Q: What chemical problem does this site pose for a binder?

A: The target, a 2Fe-2S ferredoxin-type domain-containing protein from Paracoccaceae, offers mostly loops, where arginines lie among cysteines, prolines and exposed phenylalanines. A helical minibinder has to cover the oily patches while accommodating the charges beside them. All structures and outcomes here are computed, not measured.

Q: The target sequence is MPDVTFLNIARTVEVQDGETILSAALAASIDYPHGCKSGRCGRCKTRLVEGAVDLFEHSRFALPPEERAAGLILACRAVPTGNASIVWLEGDATTRPFDTLRGEVV

The starting binder, our first parent, is QSEEEILDVIKEFQKDALDIIENDEDATEQDIIDTAEAVVGYMPNPIVTRYIRKNIKKIIKLLRKKKKKRKKKKHN

Here is the predicted structure of the unmutated complex.
Amino acid sequence: MPDVTFLNIARTVEVQDGETILSAALAASIDYPHGCKSGRCGRCKTRLVEGAVDLFEHSRFALPPEERAAGLILACRAVPTGNASIVWLEGDATTRPFDTLRGEVV
Amino acid sequence: QSEEEILDVIKEFQKDALDIIENDEDATEQDIIDTAEAVVGYMPNPIVTRYIRKNIKKIIKLLRKKKKKRKKKKHN
Repeated sequence: MPDVTFLNIARTVEVQDGETILSAALAASIDYPHGCKSGRCGRCKTRLVEGAVDLFEHSRFALPPEERAAGLILACRAVPTGNASIVWLEGDATTRPFDTLRGEVV
Repeated sequence: QSEEEILDVIKEFQKDALDIIENDEDATEQDIIDTAEAVVGYMPNPIVTRYIRKNIKKIIKLLRKKKKKRKKKKHN
């Protein structure tokens, strides 16, 4: 079973075979950024610092190919294939043009 | 960015959002909004933003209708 080190909090967690990084983090009570858990919203975007993952089906809007090539993953769709270390990212400087729209829909 | 690329992005958003409604019983309106914000972050373009805004409104209404139907089925 791979070990994943969450560098943000200097914690190492054992990940079950076939388990996503996000699932393991939540099971360990880590306050990990997430949203839809289906690879479409990009809130679980994470830098893979060391190691490798299998990255399952996801939206190119949530993780564009150029970001994938630059070492970014989606923790909700990434299963480590060996020991890894990661730094999760939080969407911090992006505009949110639709944030209030839900309340405006009649 | 070409007109074709813009239309492809809009169509793919529509497909992705409808798939969420159809396949995720726990989906929320925030999930649709989060998906839309990923799209405009991917292609920051006023035309894309305007089209996505119109699509979000339609899709949220569909989600509300879908949740209403699910509630009626569970109460039978």

Does Tyr42Asp + Arg53Leu improve the binder's grip, or is it a liability?

A: It's a predicted liability. In the parent, Tyr42 on helix 2 hydrogen-bonds to target Arg60 and lies against Phe61 and Pro64, while Arg53 on helix 3 bonds to the backbone of target Pro97. The candidate has no reliable placement, perhaps because the shorter replacements cannot reproduce those contacts.

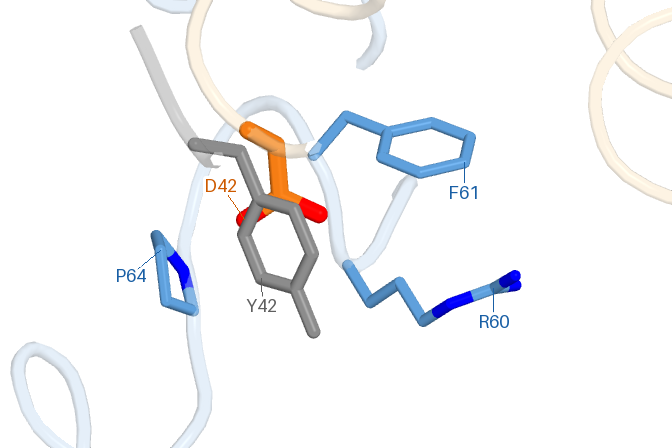
Tyr42Asp near Arg60, Phe61 and Pro64, with the old side chain gray, the new one orange and target residues blue. These views use one predicted model apiece and draw its polar contacts as dashes; the text follows the consensus of the predictions, so the two can differ.

Q: What's the verdict on Asp31Leu + Ile52Val?

A: Neutral, with predicted binding about unchanged. Position 31 on helix 2 trades target Cys36 for Arg40, and the smaller Val52 on helix 3 still reaches target Phe98. New salt bridges to target Arg102 may offset lost hydrogen bonds to the target's backbone. The parent stays.

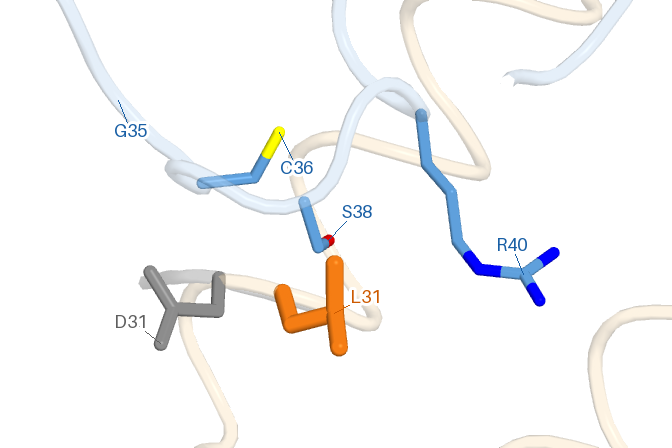
Asp31Leu beside target Gly35, Cys36, Ser38 and Arg40.

Q: Is Thr35Val + Glu37Ala an upgrade or a downgrade?

A: A sideways move in the model, so neither is kept. On helix 2, Val35 rests against target Arg40 and Cys41, which threonine only grazed. Ala37 gives up backbone hydrogen bonds to target Phe98 and Asp99, but also removes a negative charge near Asp99, so the effects may cancel.

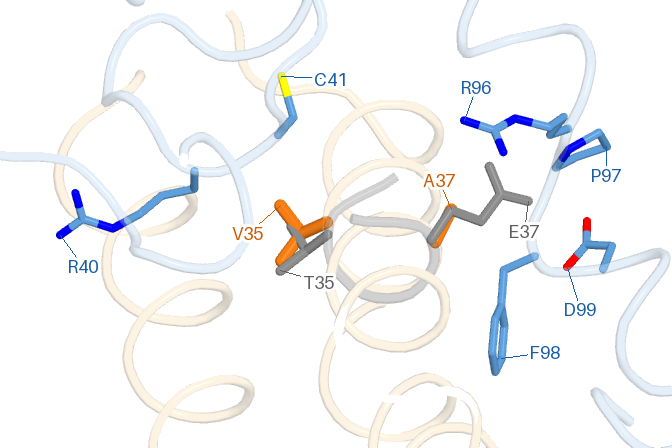
Thr35Val + Glu37Ala with target Arg40, Cys41, Phe98 and Asp99.

Q: Does Asp31Met + Ala38Thr strengthen the hold on the target?

A: Yes, predicted binding strengthens, and this becomes the parent. Met31 adds target Gly35 to the Cys36 contact. Thr38, also on helix 2, keeps target Cys41 and Phe61 and adds Ala62. Fuller coverage of these loops plausibly helps, though the changes can't be credited separately.

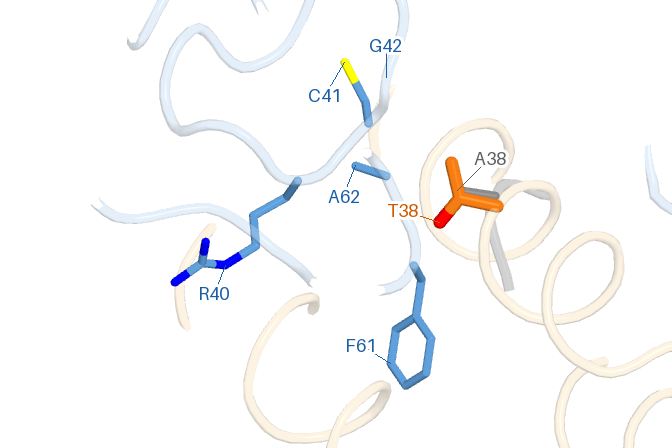
Ala38Thr among target Cys41, Phe61 and Ala62.

Q: Is Glu12Leu + Asp16Glu + Arg64Leu worse than the parent?

A: Yes, it's predicted to be far worse, with no dependable pose. On helix 1, Glu12 and Asp16 formed salt bridges with target Arg60 and Arg40 respectively. Leucine cannot pair with a charge, and glutamate's extra length may misplace the other bridge. Arg64 on helix 3 only brushed the target.

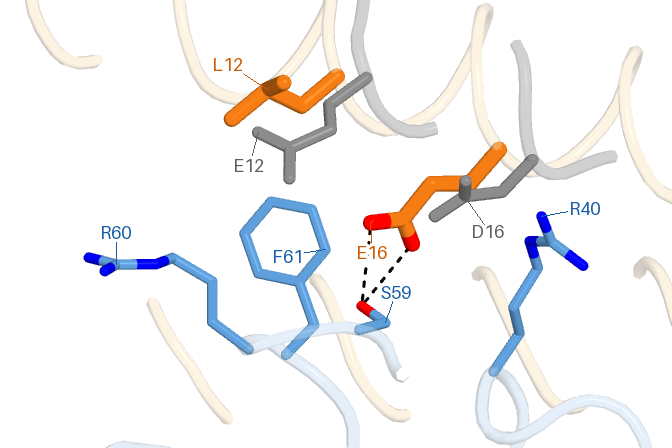
Glu12Leu + Asp16Glu near target Arg40, Arg60 and Phe61.

Q: Which way does Met31Arg + Tyr42Asn shift affinity?

A: Sharply downward in the prediction, and the model cannot place the binder with confidence. Arg31 brings positive charge toward an arginine-rich loop where methionine covered target Gly35 and Cys36. Asn42 lacks the ring that lay against target Phe61 and Pro64. Either could be responsible.

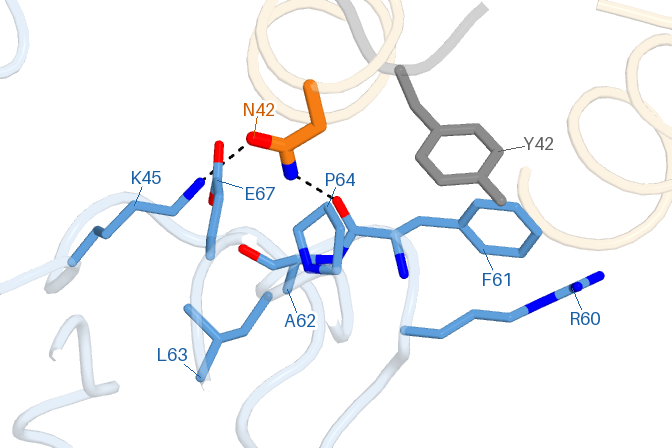
Tyr42Asn beside target Arg60, Phe61 and Pro64.

Q: Does Val39Trp + Tyr42Phe help binding or hurt it?

A: It's predicted to hurt badly, leaving no trustworthy pose. Val39 on helix 2 touched target Phe61, where tryptophan may be too bulky. Phe42 keeps the ring but lacks the hydroxyl for bonding to target Arg60. The pair can't show which matters more.

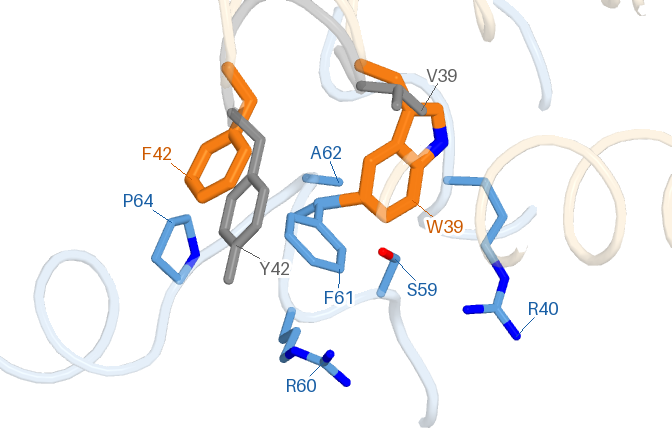
Val39Trp + Tyr42Phe around target Arg60, Phe61 and Pro64.

Q: What's the verdict on Glu12Asp + Thr38Ser + Thr49Ser?

A: Unfavorable, with weaker predicted binding. Asp12 keeps the bridge to target Arg60. Ser38 hydrogen-bonds to the backbone of target Cys41 but loses Ala62, and Ser49 on helix 3 only skims target Phe98. Removing two methyl groups may loosen the fit.

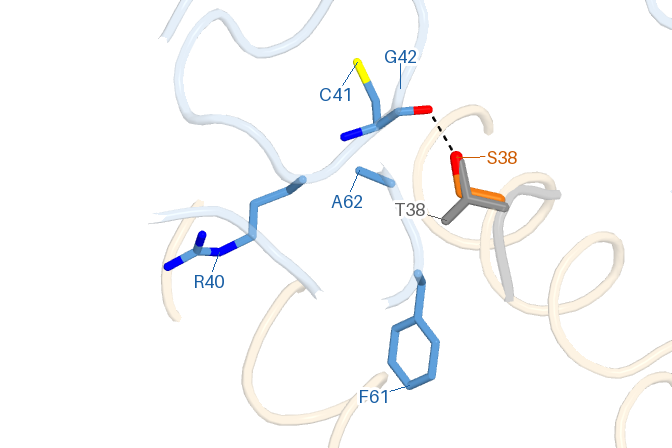
Thr38Ser among target Cys41, Phe61 and Ala62.

Q: Is Glu12Met + Thr38Val an upgrade or a downgrade?

A: A predicted downgrade, without a convincing pose. Methionine cannot make Glu12's bridge to target Arg60. Valine resembles threonine in shape but puts a methyl in place of its hydroxyl beside target Cys41, Phe61 and Ala62. Either loss of polarity could matter.

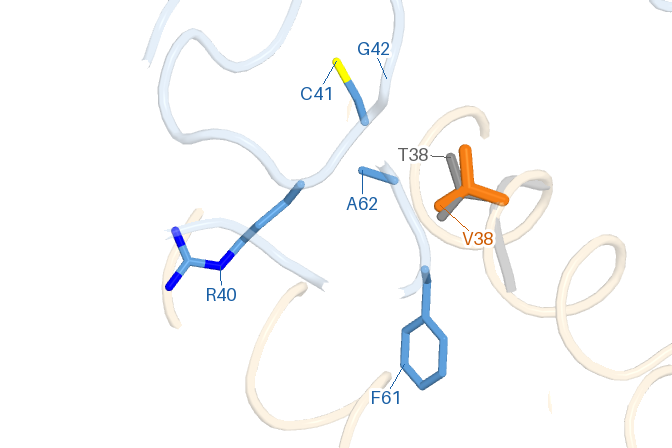
Thr38Val among target Cys41, Phe61 and Ala62.

Q: Does Asp16Asn + Thr35Val + Glu37Arg tighten the binder's hold?

A: Yes, greatly, according to the prediction, and it becomes the parent. Asn16 still touches target Arg40 but loses the salt bridge, and Val35 meets Arg40 as threonine did. Arg37 leaves behind repulsion from target Asp99, yet forfeits a bridge to Arg96 and sits near the like-charged Arg43. The pose shifts, and binder Asp34 gains target Cys41. These contacts don't readily explain so large a gain.

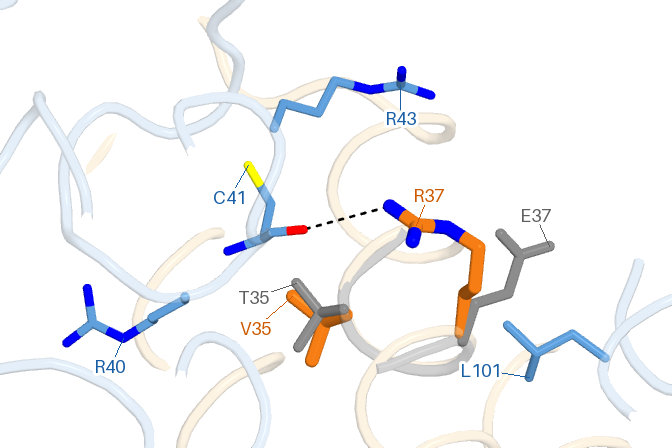
Thr35Val + Glu37Arg near target Arg40, Cys41 and Arg43, with the old binder laid onto the new pose.

Q: Is Arg53Ala + Ile56Met worse than the parent?

A: No, they're comparable in the model, and the parent stays. Ala53 trades a salt bridge with target Glu104 for contact with Leu101. Met56 on helix 3 reaches target Phe98, Leu101 and Arg102, where isoleucine had no stable contact. Added packing may balance the lost bridge.

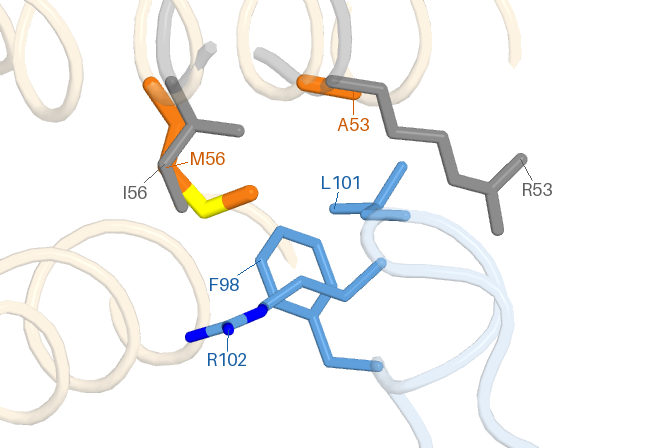
Arg53Ala + Ile56Met near target Phe98, Leu101 and Arg102, with the old binder overlaid on the new pose.

Q: In which direction does Gly41Asn + Ile56Leu move affinity?

A: Upward, the model suggests, making this the parent. Leu56 gains a nonpolar contact with target Phe98. On helix 2, Gly41 grazed target Leu101, while Asn41 has no lasting partner, though replacing glycine can steady a helix. Either may contribute, and Met56 also reached Phe98 without a net gain.

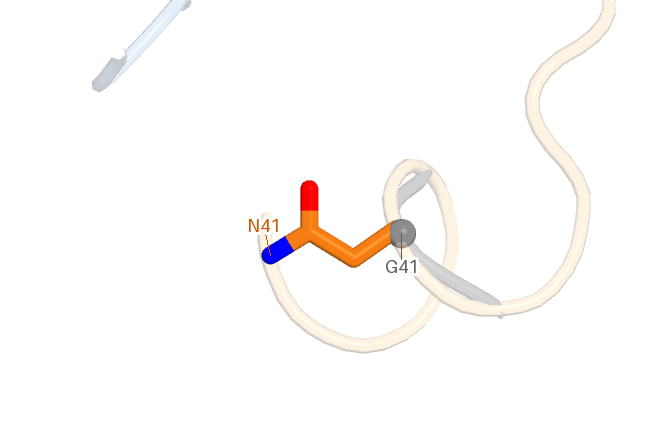
Gly41Asn, with the old binder overlaid on the new pose and no target residue close enough to draw.

Q: Is Val39Asn + Val40Tyr an improvement or a liability?

A: A severe predicted liability, with no reliable placement. Binder Val39 and Val40, neighbors on helix 2, touched target Phe61 and Phe98 respectively. Asparagine puts a polar group against one ring, and tyrosine may crowd the other.

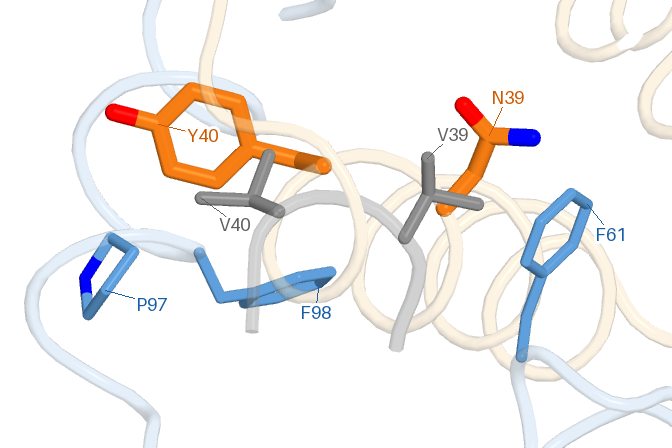
Val39Asn + Val40Tyr near target Phe61, Pro97 and Phe98.

Q: What's the verdict on Met31Val + Ile33Ala + Val40Met?

A: Unfavorable, as computed binding weakens. Val31 still covers target Gly35 and Cys36, but Ala33 on helix 2 no longer reaches target Arg102, and Met40 has no consistent contact with target Phe98. Those two losses are the likelier cause.

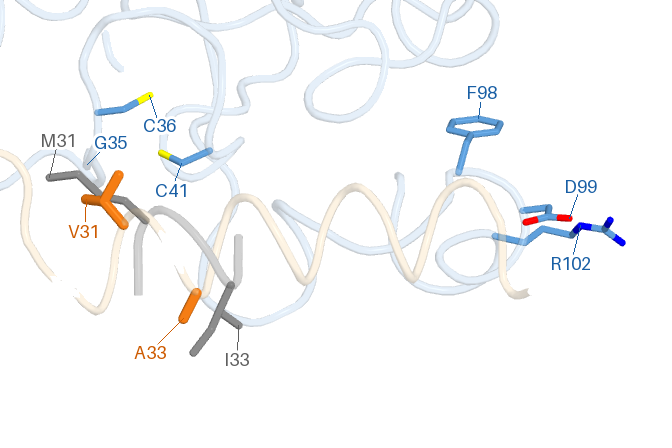
Met31Val + Ile33Ala with target Gly35, Cys36 and Arg102.

Q: Is Glu29Tyr + Asp34Tyr + Ile52Met an upgrade or a downgrade?

A: A steep predicted downgrade, and the pose becomes uncertain. On helix 2, Glu29 had no regular partner, but Asp34 touched target Cys41 and formed a salt bridge with Arg43, which tyrosine cannot do. Met52 may also disturb the contact that isoleucine made with target Phe98.

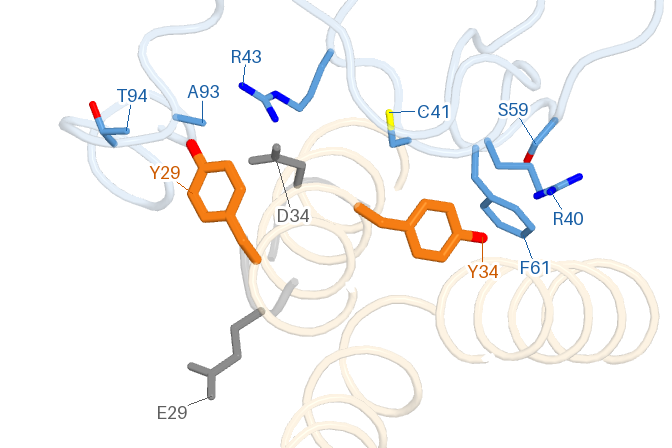
Glu29Tyr + Asp34Tyr near target Arg40, Cys41 and Arg43.

Q: Does Asp34Trp + Thr38Met + Arg64Lys strengthen the hold?

A: No, predicted binding gets weaker. Trp34 adds target Gly35 and Met38 adds target Gly42, while position 64 stays disengaged. The salt bridge to target Arg43 is gone, however, and the extra bulk apparently doesn't compensate.

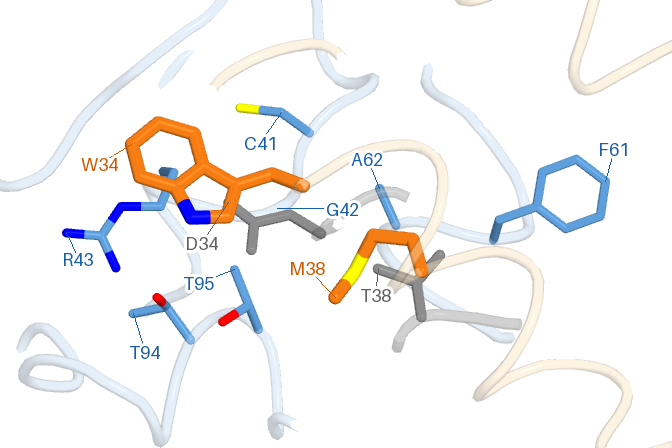
Asp34Trp + Thr38Met around target Cys41, Gly42, Arg43 and Phe61.

Q: Is Tyr42Glu + Lys57Val worse than the parent?

A: Yes, worse in the prediction. Glu42 still touches target Phe61 and Pro64, but loses the hydrogen bond to Arg60 and sits near the like-charged Glu66. That probably outweighs the closer contact between Val57, on helix 3, and target Val105.

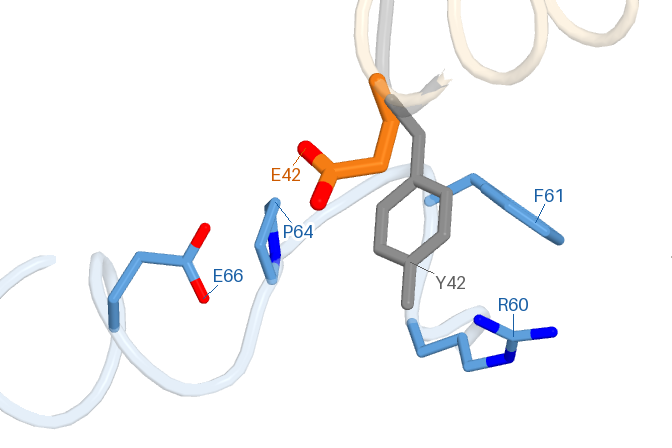
Tyr42Glu with target Arg60, Phe61, Pro64 and Glu66.

Q: Which design comes out best overall?

A: The parent carrying Asp16Asn + Asp31Met + Thr35Val + Glu37Arg + Ala38Thr + Gly41Asn + Ile56Leu. It is predicted to bind far better than the start, with a confidently modelled interface. Its sequence is QSEEEILDVIKEFQKNALDIIENDEDATEQMIIDVARTVVNYMPNPIVTRYIRKNLKKIIKLLRKKKKKRKKKKHN

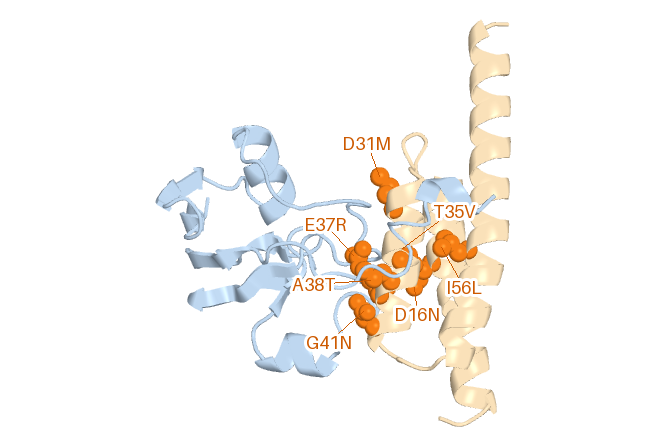
The final complex, with the target pale blue, the binder pale orange and side chains that differ from the start as orange spheres.

Q: What does this target want from a binder?

A: The predictions favor modest nonpolar side chains against the target's two phenylalanines: binder Val9 and Val39 at Phe61, and Ala36, Val40, Ile52 and Leu56 at Phe98. They also favor binder Met31 over target Gly35 and Cys36, Ile33 against target Arg102, and a small, branched, polar Thr38 beside target Cys41 and Ala62.

Around that packing, they favor acids at binder positions 12 and 34, paired with target Arg60 and Arg43, and Tyr42 with both ring and hydroxyl. Target Arg40 is met by binder Asn16, Asp19, Ile20 and Val35. Arg37 and Asn41 belong to the best design without a clear contact to justify them.

Changes came in groups, so single positions remain inferences. Still, the predictions argue against removing the charge at 12 or 34, replacing Tyr42, or putting bulky or polar side chains in place of Val39 and Val40.